A histidine on a strand of the target, a DUF7716 domain-containing protein from Bordetella, offers a binder both a ring to lean on and nitrogens for hydrogen bonding. Around it lie a glycine-rich loop, hydrophobic strand residues and a helix bearing an arginine.

The target sequence is: MVQLEIGKFYPIEELISLVRAGADRDVVYSLYAHSGAESAYGGMLLFVGHTGDVEDDAEIPPEIVTRAGLAYFYNADQFQDVVDLAYNQKPDASTQEVINCLNHYAEKDDFLDLV

The starting design, a 94-residue minibinder, is: SMLELIEKTNAILFLLNKALQKVKKDPKDKEKRKEFPKKAETAKAFIKEIEERIKLAEELGKPEELGEYTLEEAILIRDMFVNMFEEIIKKYNQ

In silico complex, binder last:
Amino acid sequence: MVQLEIGKFYPIEELISLVRAGADRDVVYSLYAHSGAESAYGGMLLFVGHTGDVEDDAEIPPEIVTRAGLAYFYNADQFQDVVDLAYNQKPDASTQEVINCLNHYAEKDDFLDLV
Amino acid sequence: SMLELIEKTNAILFLLNKALQKVKKDPKDKEKRKEFPKKAETAKAFIKEIEERIKLAEELGKPEELGEYTLEEAILIRDMFVNMFEEIIKKYNQ
Repeated sequence: MVQLEIGKFYPIEELISLVRAGADRDVVYSLYAHSGAESAYGGMLLFVGHTGDVEDDAEIPPEIVTRAGLAYFYNADQFQDVVDLAYNQKPDASTQEVINCLNHYAEKDDFLDLV
Repeated sequence: SMLELIEKTNAILFLLNKALQKVKKDPKDKEKRKEFPKKAETAKAFIKEIEERIKLAEELGKPEELGEYTLEEAILIRDMFVNMFEEIIKKYNQ
């Protein structure tokens, strides 16, 4: 089984698949995206990096991440929770349906009903 | 400047991945298929420019070529861009 490597880019669908399989649940990381991206989409590349400090209920990315032109997308726990809830709700959910849940949660702080 | 070069490289890699998604969505569209190689050449050239500045800073003692970036930062950013580029190219060839 492929394990997540800190410091590498992964397509969002690969991350969804790895998380669904239960991979790397004991590893602390965060996901970062190109700073111009407004939402998740199929084929989106996400950087697996170290978590930043939390300030005023917001995670502050490590300086190297921001200097590379990346911005915070999700921390591991939140990403894993959304993926788990999507498949718990609908075991045969499509990757796009899971992406929709990720975008909904990021925007509304609420979980999207798939059924 | 090094800042501008890094900004351009980040932008072109983002656009290159977007071009990849367009090709995958409509594989028979000849215009979209032409867009990808053009952007890939540009991304590769920018990454090479970053590598040349790192070489000047490291081997010839010219840290000013990196602007406000340390040698360590420049190397890490170059590695991130190379990894991103390689992932895009890998998916394009699949």

The binder's first helix runs past target H34 and the loop from Y41 to M44. Its third helix covers target F9, L45, F47 and the helical residues I64, R67 and A68. All structures and binding effects here are computed, and none is measured. Each variant makes swaps in the reference, meaning the best binder so far.

If the binder undergoes M80->A, its complex with the target is predicted to form less readily. From the third helix, M80 reaches target F47 and A68, whereas alanine touches only F47. Contacts shift elsewhere too, but the likely cost is a poorly filled hydrophobic patch. The reference keeps its methionine.

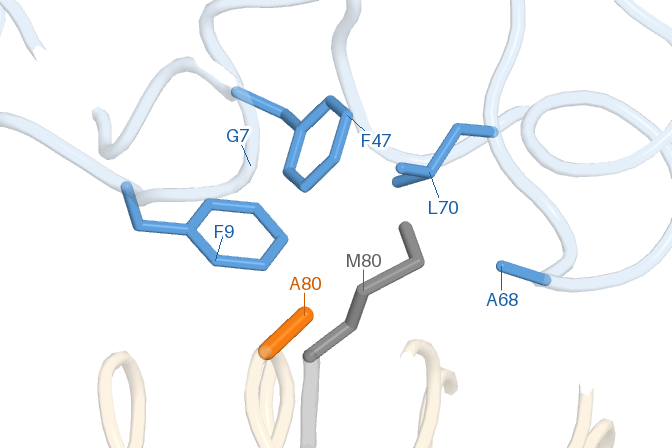
M80->A beside target F47 and A68, with the old side chain in gray, the new one in orange and target residues in blue. In every panel, a dashed line is a polar contact in that particular model; the text counts only contacts that most of the models share.

A11->D makes predicted binding stronger. On the first helix, A11 only grazes target H34, while aspartate hydrogen-bonds to it, plausibly because a carboxylate is a good acceptor for a histidine NH. Binder N10 gives up its own bond to H34 and now bonds to the backbone of target G69. Binder I6 also meets target A68, and binder Y69 bonds to the backbone of target R67. This variant becomes the reference.

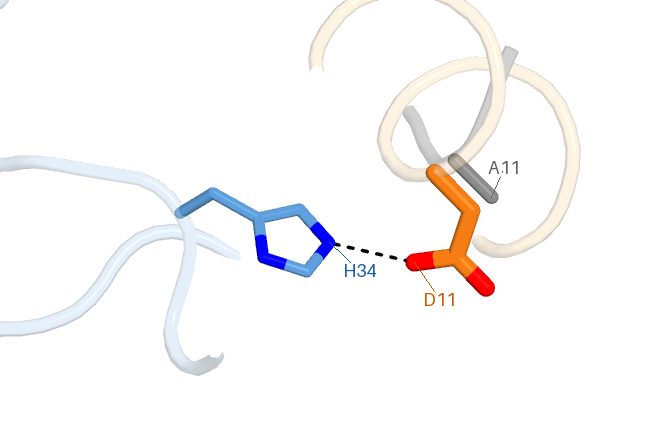
A11->D beside target H34.

For the N17->H + L76->I variant, we'd expect binding to be far weaker than the reference's. N17, on the first helix, hydrogen-bonds to the backbone of target G43 and rests against L45. Histidine keeps both contacts and adds target M44, though binder K18 loses target Y41. On the third helix, isoleucine touches target I64 just as L76 does. The contacts hardly explain so large a drop, and neither swap can be singled out.

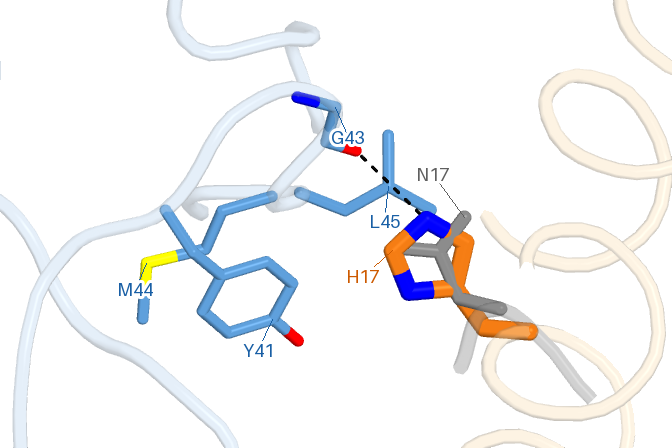
N17->H among target Y41, G43, M44 and L45.

In the presence of N17->L + E73->Y, modelled binding appears greatly diminished. No reliable pose emerges, so we can only consider what is removed. Leucine cannot make N17's side-chain hydrogen bond to target G43, and tyrosine cannot replace the salt bridge from E73, on the third helix, to target R67. Either swap could be responsible.

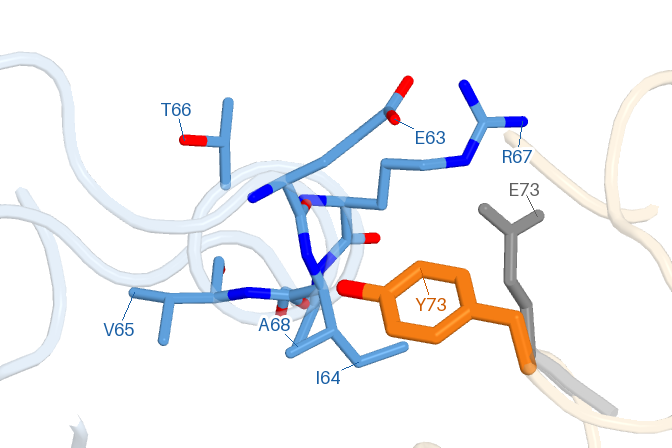
E73->Y near target E63, I64 and R67, with the variant laid onto the earlier design's pose.

With N17->Y alone, the complex is predicted to form far less readily. The model again cannot place the binder with confidence, and this time a single swap is the cause. Asparagine fits close to the backbone of the target's glycine-rich loop, where a large aromatic ring probably has no room.

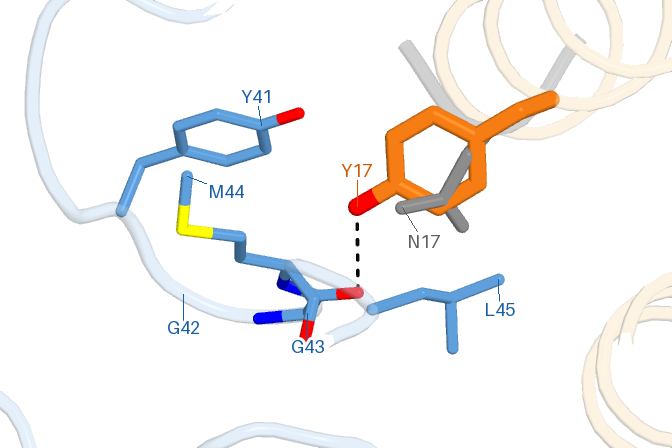
N17->Y beside the target stretch from Y41 to L45.

I6->L + N17->E makes predicted binding weaker. Early in the first helix, leucine loses the steady contact I6 has with target A68. Glutamate trades N17's bond to target G43 for bonds to Y41 and the L45 backbone. Binder K91 gains a salt bridge to target E13, but binder N10 and Y69 lose their bonds to the target backbone. New polar contacts may not repay those they displace, so the reference stays as it is.

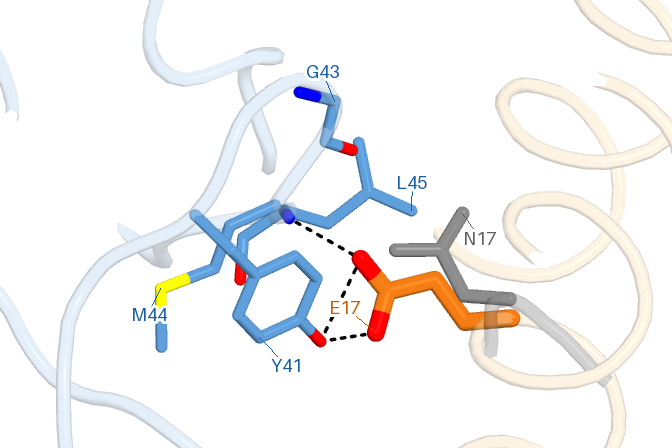
N17->E among target Y41, G43, M44 and L45.

We'd expect the F14->L + E87->D variant to bind far more weakly than the reference. No dependable pose is found. In the reference, F14 on the first helix lies against target H34 and A37, and E87 on the third helix sits near a like charge, the target's E14. Leucine gives up the aromatic ring and aspartate retains the negative charge, but their separate effects are unknown.

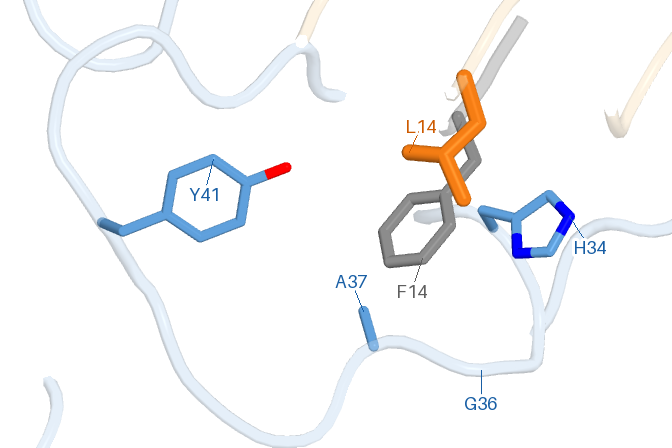
F14->L near target H34, A37 and Y41.

With N10->D, modelled binding appears sharply diminished. This first-helix residue still touches target G69, but exchanges its bond to that backbone for one to H34, and binder I6 loses target A68. Aspartate lacks asparagine's hydrogen-bond donor and puts a second negative charge beside binder D11. That charge may be the problem, even though the same side chain helps one position along.

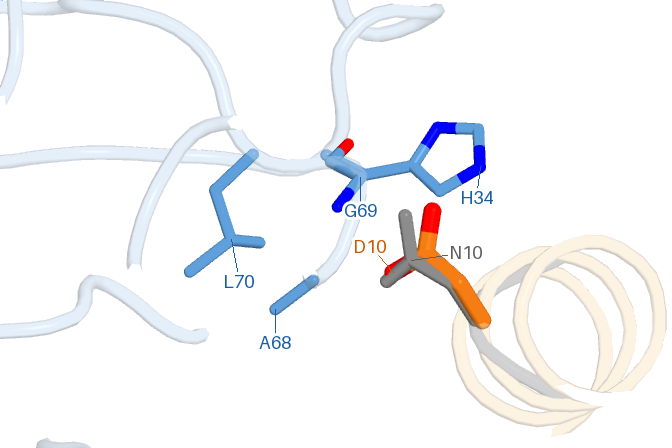
N10->D among target H34, A68, G69 and L70.

If the binder undergoes Y69->D, the complex is expected to form less readily. Y69, in the loop before the third helix, lies against target R67 and hydrogen-bonds to its backbone. Aspartate replaces both contacts with a salt bridge, and binder E73 no longer nestles against that arginine. An exposed ion pair competes with water, so it may be worth less than the tyrosine's close fit.

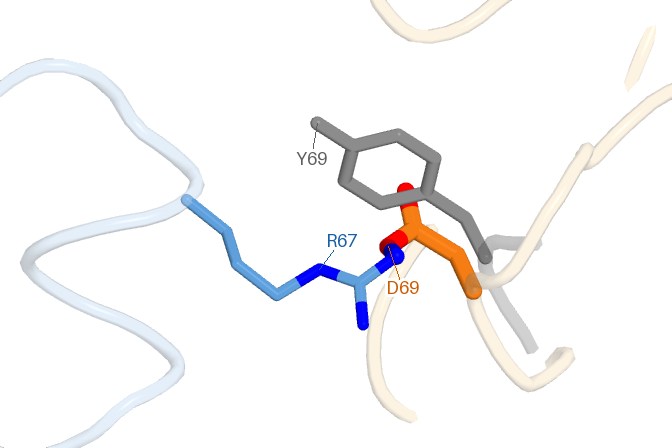
Y69->D beside target R67.

F14->H + N83->E makes computed binding weaker. Histidine touches target H34 and A37 as phenylalanine does. On the third helix, glutamate preserves N83's hydrogen bond to the backbone of target F9 and adds contact with K8 and F9. These contacts do not account for the decline, and the reference keeps F14 and N83.

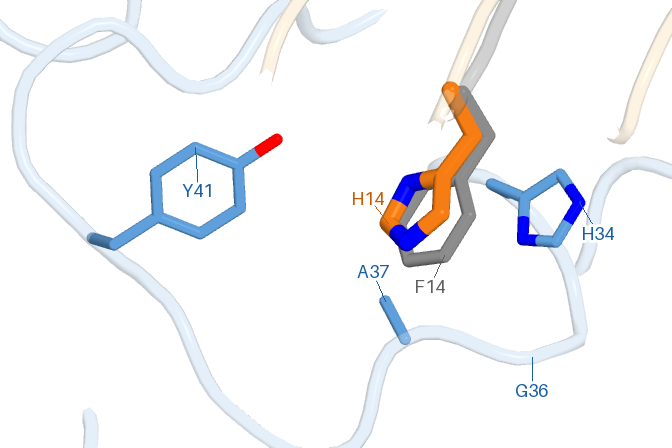
F14->H near target H34, A37 and Y41.

For Y69->D + I77->S, we'd expect binding far weaker than the reference's. Aspartate again forms a salt bridge with target R67. I77, on the third helix, covers target I64, R67 and A68, while serine only brushes I64, and binder E68 loses its backbone bond to R67. Since Y69->D alone costs less, removing the isoleucine's hydrophobic bulk probably adds to the damage.

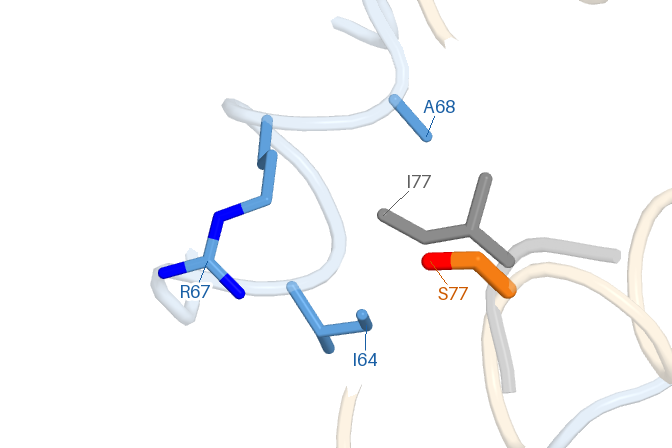
I77->S facing target I64, R67 and A68.

In the presence of N10->M + N17->S, predicted binding appears essentially unaffected. Methionine gives up the bond to target G69 but spreads across H34, G69 and L70. Serine loses the bond to target G43 and makes only glancing contact with the loop. Both swaps may be mild, or one may offset the other; either way, these hydrogen bonds are not indispensable. A tie leaves the reference unchanged.

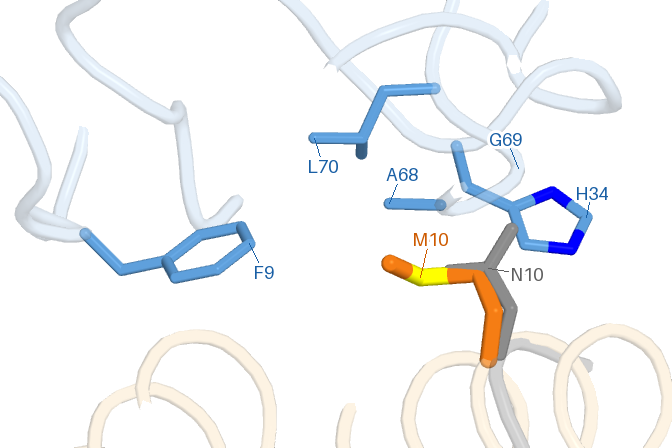
N10->M among target F9, H34, A68, G69 and L70.

With L76->F, the complex is predicted to form about as readily. The larger ring keeps target I64 and reaches F47, while binder M80 gains target F9 and L70. However, binder I6 loses target A68 and binder E73 fits less closely against target R67. The gains and losses may cancel, and L76 stays.

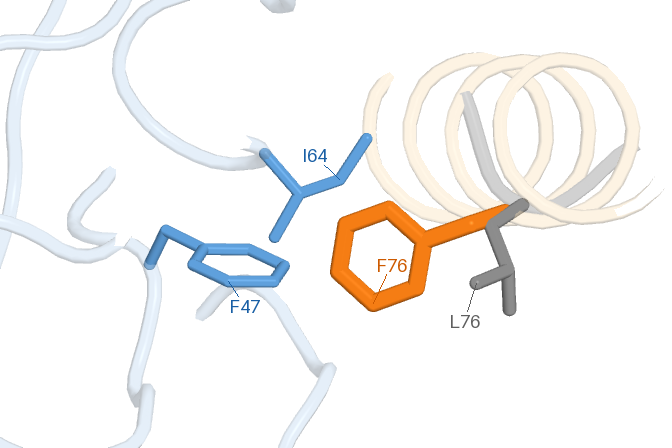
L76->F beside target F47 and I64.

F14->E + E87->I makes predicted binding stronger. Glutamate at binder position 14 lets go of target A37, stays against H34 and hydrogen-bonds to Y41, which also gains a bond from binder N17. Isoleucine at 87 removes the negative charge near the target's own E14 and settles onto target F9 and P11, whose rings suit a hydrophobic partner. Both changes make chemical sense, though neither is tested alone. The pair joins D11 in the new reference.

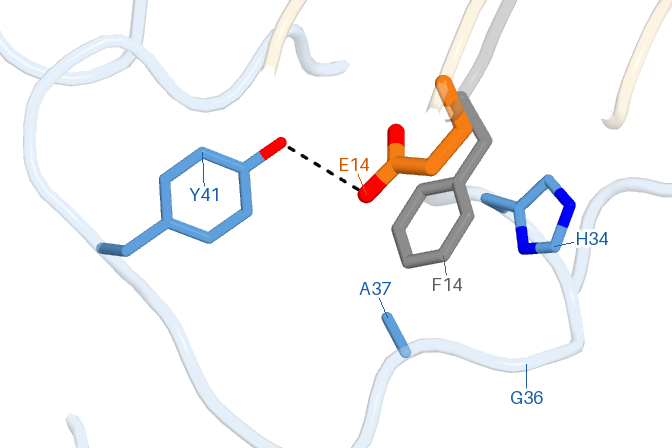
F14->E near target H34, A37 and Y41.

For the L76->E + N83->Q variant, we'd expect binding on par with the reference's. Glutamate still touches target I64, presumably through its aliphatic stem. Glutamine keeps the bond to the backbone of target F9 and also reaches K8. With the main contacts preserved, both positions seem to allow some latitude, but neither swap is kept.

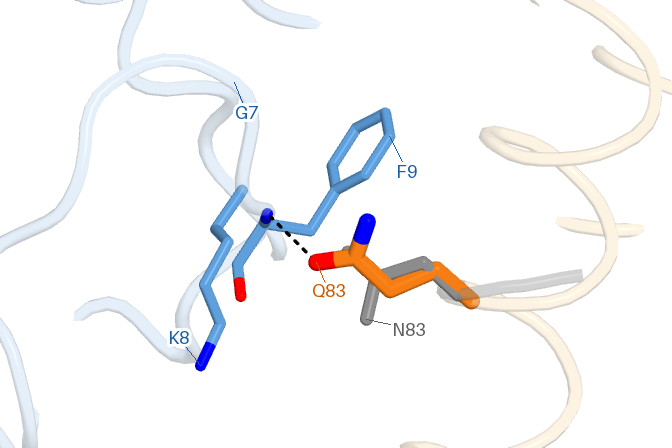
N83->Q beside target G7, K8 and F9.

With E73->L + I87->V, modelled binding appears much the same. Leucine forfeits the salt bridge to target R67, but ends the like-charge pairing with target E63 and lies against E63, I64 and R67. The shorter valine holds target P11 and loses F9. Losing an attraction along with a repulsion may be a fair trade, though the paired swap leaves that uncertain. The reference stands.

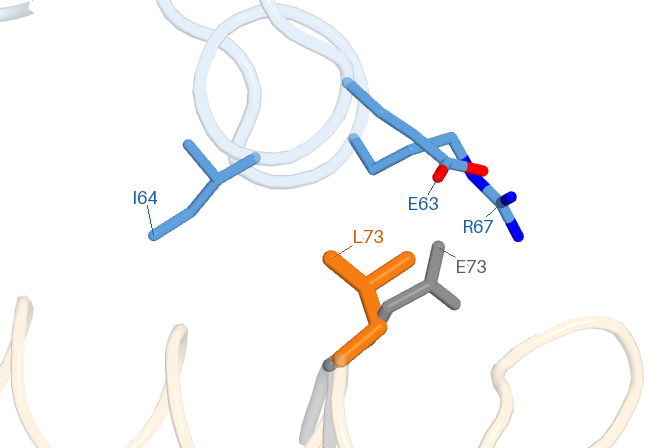
E73->L facing target E63, I64 and R67.

The best design overall carries A11->D + F14->E + E87->I. It is predicted to bind far better than the starting design, with a confidently modelled interface.

Its sequence is: SMLELIEKTNDILELLNKALQKVKKDPKDKEKRKEFPKKAETAKAFIKEIEERIKLAEELGKPEELGEYTLEEAILIRDMFVNMFEIIIKKYNQ

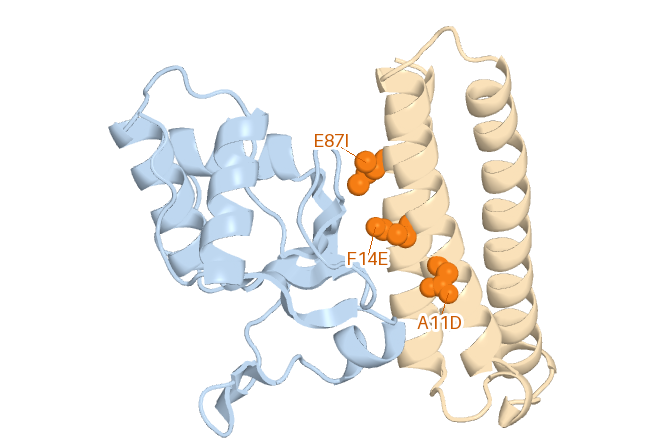
The whole final complex, with the target in pale blue, the binder in pale orange and side chains that differ from the start as orange spheres.

On the binder's first helix, the predictions favor well-placed polar groups: aspartate at 11 for target H34, and glutamate at 14 for target Y41, the latter supported only alongside isoleucine at 87. Position 10 does best uncharged, and position 17 small and polar, next to the backbone of target G43. Aspartate at 10 and tyrosine at 17 are the clearest things to avoid, and variants with histidine, leucine or glutamate at 17 also fare poorly.

Along the third helix, the predictions favor hydrophobic bulk: isoleucine at 77 against target I64 and A68, methionine at 80 over target F47, and a branched nonpolar residue at 87 on target P11, rather than an acid near target E14. Binder M84 and I88 cover target L45 but are never varied. Loop position 69 is better as a tyrosine against target R67 than as an aspartate. Positions 73, 76 and 83 accept some substitutions without a predicted gain, whereas shrinking 77 or 80 is best avoided.